The target is the C2 tensin-type domain of the Arabidopsis thaliana phosphatase PTEN2A.

Target sequence: GRRCMLRGFRLHRCPYWIRPSITISDHNGVLFTTKKHPRTKDLSPEDFWFSAPKKGVMVFALPGEPGLTELAGDFKIQFHDRQGDFYCWLNTTMMENRVILKTSELDGFDKRKLPSPGFMVEVVLADI

Starting minibinder sequence: MSESEERRELEERFKSLIDVLKDEIDADDIKRVKRFFVRVLRASGEERKRLMREFKELVEELMD

Every structure and binding outcome described here is predicted by computer, not measured.

Problem: Round 1 edits the starting binder, our current lead, with E to W at position 24, R to H at position 48 and M to N at position 52. What happens?

Solution: Predicted binding is probably weaker, so the lead stays. The binder's loop residue W24 reaches target V57 and V59 but gives up a salt bridge to target R10. In helix 3, H48 loses the bridge to target D42, and polar N52 loses methionine's packing against target L43, D47 and F48. These losses may outweigh the new packing.

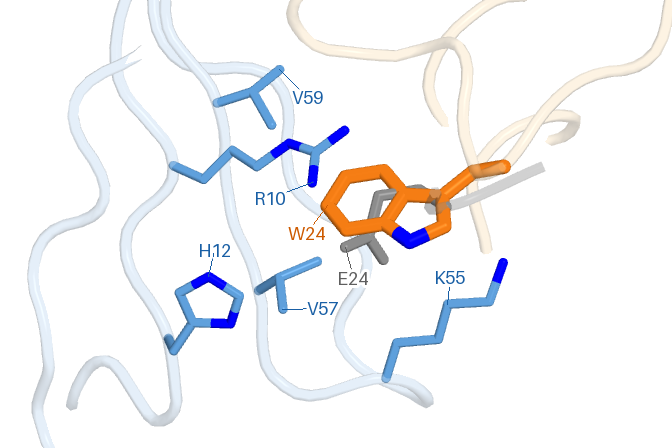
E to W at position 24 (old side chain gray, new orange), with target R10, V57 and V59 (blue). Only one of the repeated predictions is pictured each time, with dashes for its possible hydrogen bonds; some don't hold up in repeat predictions, and the text doesn't count them.

Problem: What follows from R to H at position 13 and D to A at position 19?

Solution: Predicted binding is about the same, and neither edit is kept. In helix 1, H13 retains arginine's hydrogen bond to the target A61 backbone. Binder A19 cannot form a salt bridge with target R7, but binder E12 now does, perhaps compensating.

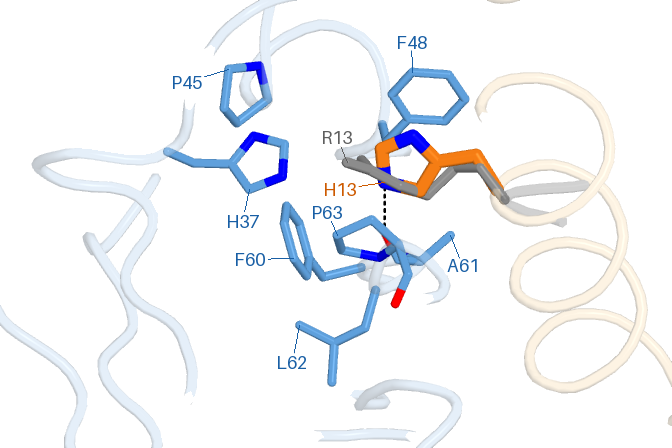
R to H at position 13, with target F48, A61, L62 and P63.

Problem: How do S to E at position 16 and G to H at position 45 fare?

Solution: The variant is a comparable predicted binder, leaving the lead in place. The binder shifts, and its E16 leaves target R7 and A61 to pair with target R39. Binder H45 loses a backbone hydrogen bond to target D42. Gains and losses seem to balance.

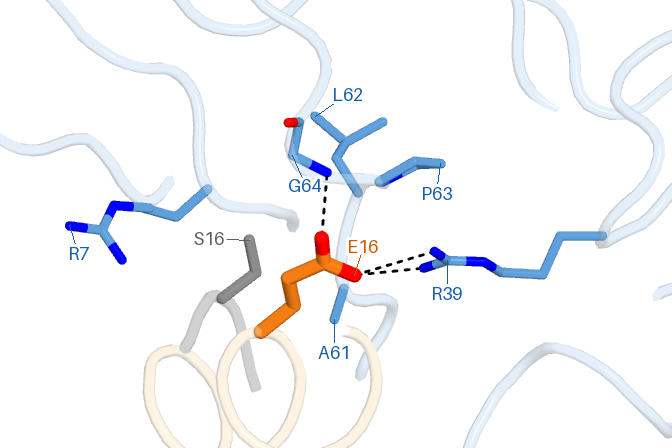
S to E at position 16, with target R7, R39, P63 and G64.

Problem: Round 4 tries E to Y at position 6 and D to N at position 64. What do you expect?

Solution: This is probably a poorer predicted binder, and it is set aside. Binder Y6 rests on target D42 and L43 but lacks glutamate's hydrogen bonds to target T40, K41 and D42. Binder N64 keeps the hydrogen bond to the target K54 backbone while losing the one to K55.

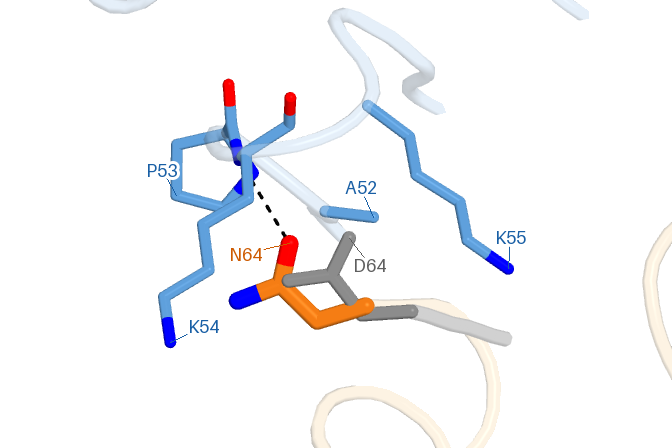
D to N at position 64, with target A52, P53, K54 and K55.

Problem: What about K to E at position 15, S to E at position 16 and D to E at position 23?

Solution: Predicted binding hardly changes, and the lead stands. The binder shifts, its E16 again pairs with target R39, and its E15 makes no lasting contact. The longer binder E23 bridges target R10 and R98 but approaches target E122, whose negative charge may offset the gain.

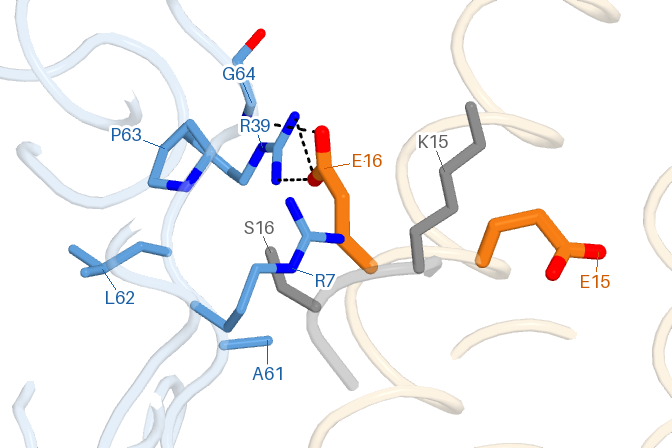
S to E at position 16 and K to E at position 15, with target R7, R39 and P63.

Problem: How does the lead respond to V to Q at position 20 and S to I at position 44?

Solution: It is expected to bind about as well, so both edits are dropped. Binder Q20 still lies against target V59 and V124, and its amide bonds to the target F60 backbone, which may make its polarity tolerable. Binder I44, like the serine, only grazes target D42.

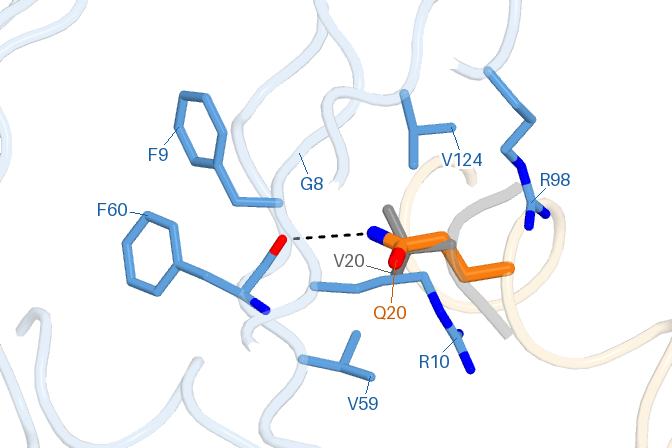
V to Q at position 20, with target R10, V59, F60 and V124.

Problem: Round 7 combines S to D at position 16, V to I at position 59 and D to V at position 64. What results?

Solution: The edits are predicted to diminish binding and are discarded. In a shifted pose, binder D16 pairs with target R7 and R39, while binder I59 stays on target F50. Binder V64 loses aspartate's packing on target A52, P53 and K54, and its side chain cannot hydrogen-bond, a plausible cost.

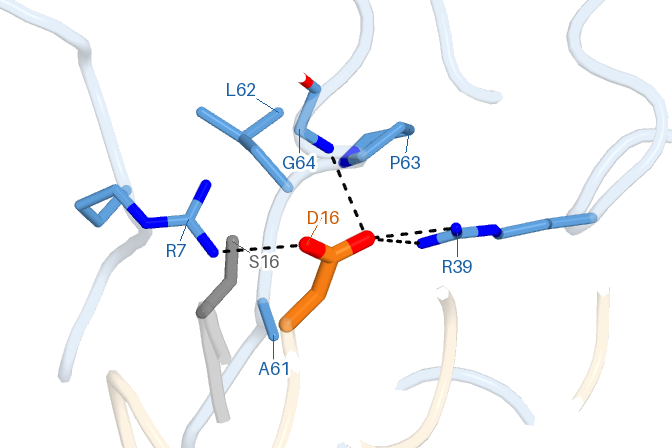
S to D at position 16, with target R7, R39, P63 and G64.

Problem: Where do K to E at position 15, V to L at position 20 and D to W at position 64 take the design?

Solution: Predicted binding is weaker, and the lead is unchanged. Binder E15 only brushes target R7, and L20 adds packing on target F9 and A61. Binder W64 loses contact with target A52 and P53 and the bond to the K54 backbone. That loss, or crowding by leucine, could be responsible.

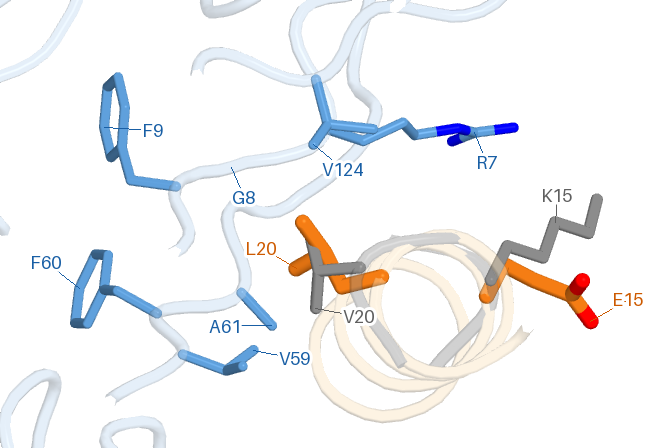
V to L at position 20 and K to E at position 15, with target R7, F9, V59 and A61.

Problem: What is the effect of S to E at position 16, V to Y at position 59 and D to W at position 64?

Solution: This is a far poorer predicted binder and is not kept. It cannot be placed reliably on the target, so contacts offer no explanation. Binder E16 is tolerated in rounds 3 and 5, which casts suspicion on the bulky aromatics or the combination.

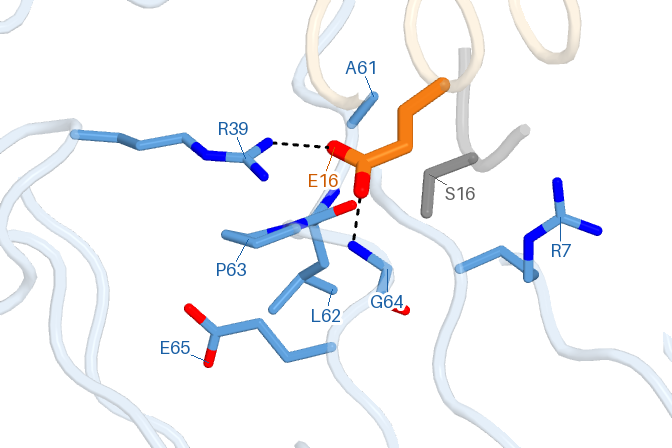
S to E at position 16, with target R7, R39, P63 and G64.

Problem: Round 10 joins R to H at position 13, E to L at position 24 and D to N at position 64. How does it compare?

Solution: Predicted binding is stronger, and this becomes the current lead. Binder H13 adds packing on target L43 and bonds to the target backbone at D47 and L62 as well as A61. Binder L24 touches target R10 without a salt bridge, and N64 holds the target K54 backbone. H13 and N64 each appear earlier without a gain, so no single edit can take the credit.

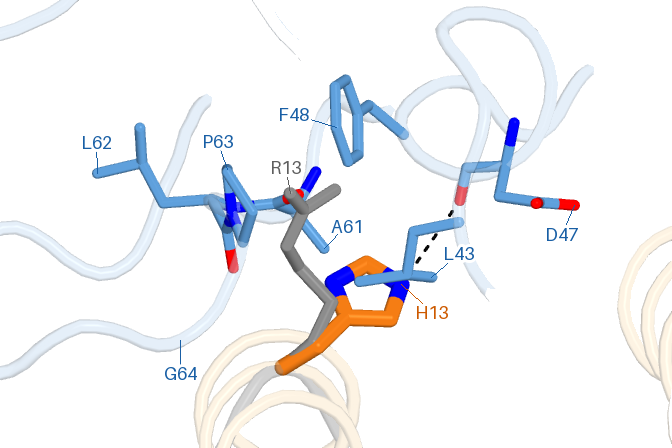
R to H at position 13, with target L43, D47, A61 and L62.

Problem: What comes of E to Y at position 6, V to S at position 20 and K to W at position 56?

Solution: The variant is expected to be a weaker binder, so the lead holds. Binder Y6 loses contact with target K41. Small, polar S20 gives up packing on target R7, G8, V59 and V124. Binder W56 stays on target F50 but loses lysine's bonds to the target backbone at E46 and W49. Any of these losses could matter.

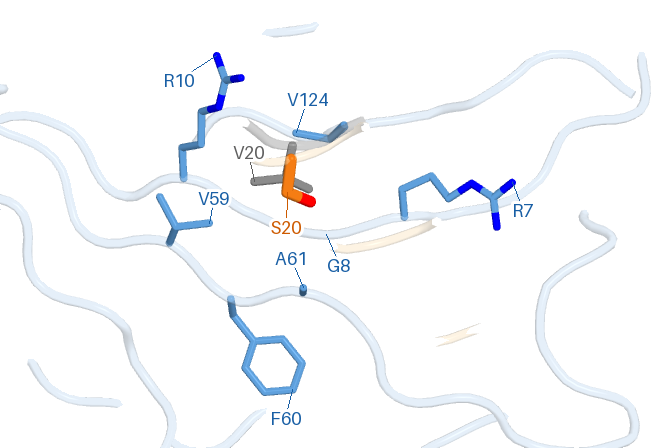
V to S at position 20, with target G8, R10, V59 and V124.

Problem: How do S to N at position 16 and L to K at position 62 perform?

Solution: They are predicted to boost binding, and both join the current lead. Binder N16 keeps the bond to the target L62 backbone and adds one to target R7, a plausible benefit of an amide that both donates and accepts hydrogen bonds. Binder position 62 has no stable target contact either way, though an indirect effect is possible.

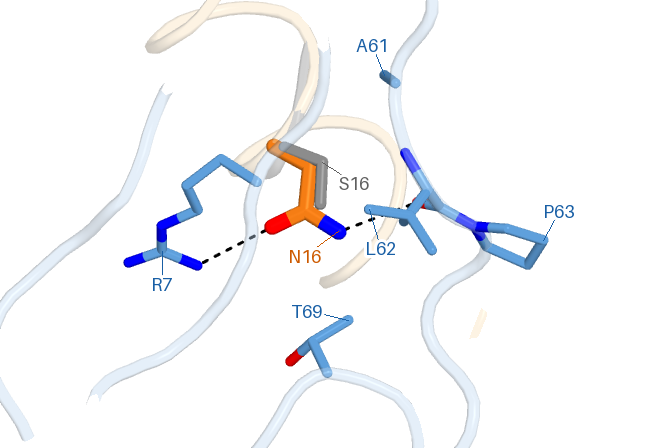
S to N at position 16, with target R7, A61 and L62.

Problem: Round 13 brings E to V at position 6, F to L at position 14 and R to E at position 32. What changes?

Solution: Predicted binding stays roughly level, and none is adopted. Binder V6 settles against target T40, where glutamate only skimmed target R39. Binder positions 14 and 32 remain off the interface.

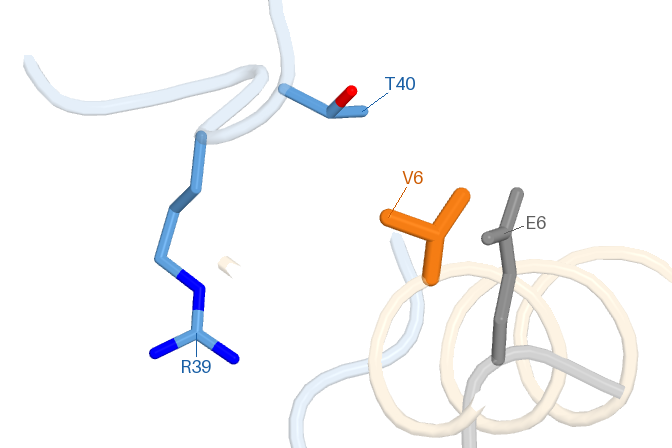
E to V at position 6, with target R39 and T40.

Problem: What do E to G at position 12, M to Y at position 52 and F to L at position 55 produce?

Solution: They give a better predicted binder, which becomes the current lead. Binder Y52 lays its ring against target F50, whereas methionine in the previous lead makes no stable contact. Binder L55 loses a faint touch on that same residue. Binder G12 largely releases target G64, and binder E9 now bonds to the backbone there, perhaps because glycine makes room.

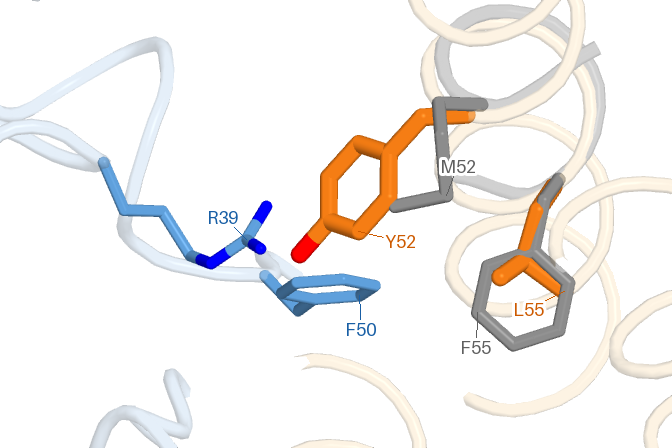
M to Y at position 52 and F to L at position 55, with target R39 and F50.

The best design overall carries the edits of rounds 10, 12 and 14. It has a confidently modelled interface and is expected to be a far stronger binder than the start.

Final sequence: MSESEERRELEGHFKNLIDVLKDLIDADDIKRVKRFFVRVLRASGEERKRLYRELKELVEEKMN

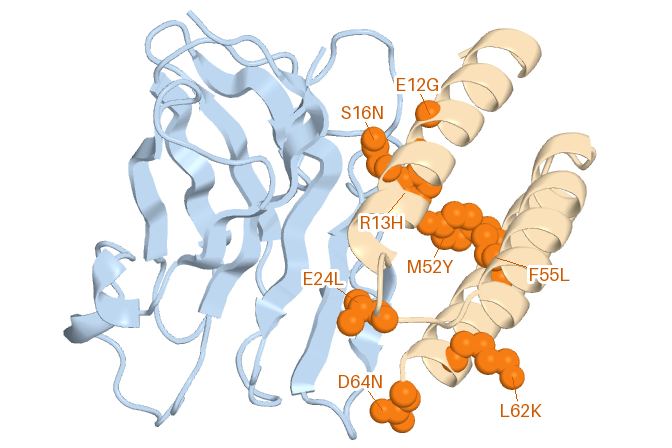
The final complex, with the target pale blue, the binder pale orange and side chains that differ from the start as orange spheres.

The predictions favor a binder that surrounds target F50 with nonpolar surface, here supplied by L17, Y52, V59 and M63. They also favor valine at binder position 20, against target V59 and V124. Glutamine appears tolerable there, while leucine and serine occur only in poorer predicted binders.

Around this core, the favored side chains hydrogen-bond to exposed target backbone. Binder E9, H13 and N16 engage the target stretch from A61 to G64, while binder K56, E60 and N64 engage target E46, W49, S51 and K54. Acidic binder E9 and D19 pair with target R39 and R7, though an acid at position 16 brings no predicted gain in any combination tried.

Because the edits come in groups, the cautions are inferences. The predictions lean against valine or tryptophan at binder position 64, large aromatics at 56 or 59, and tyrosine at 6.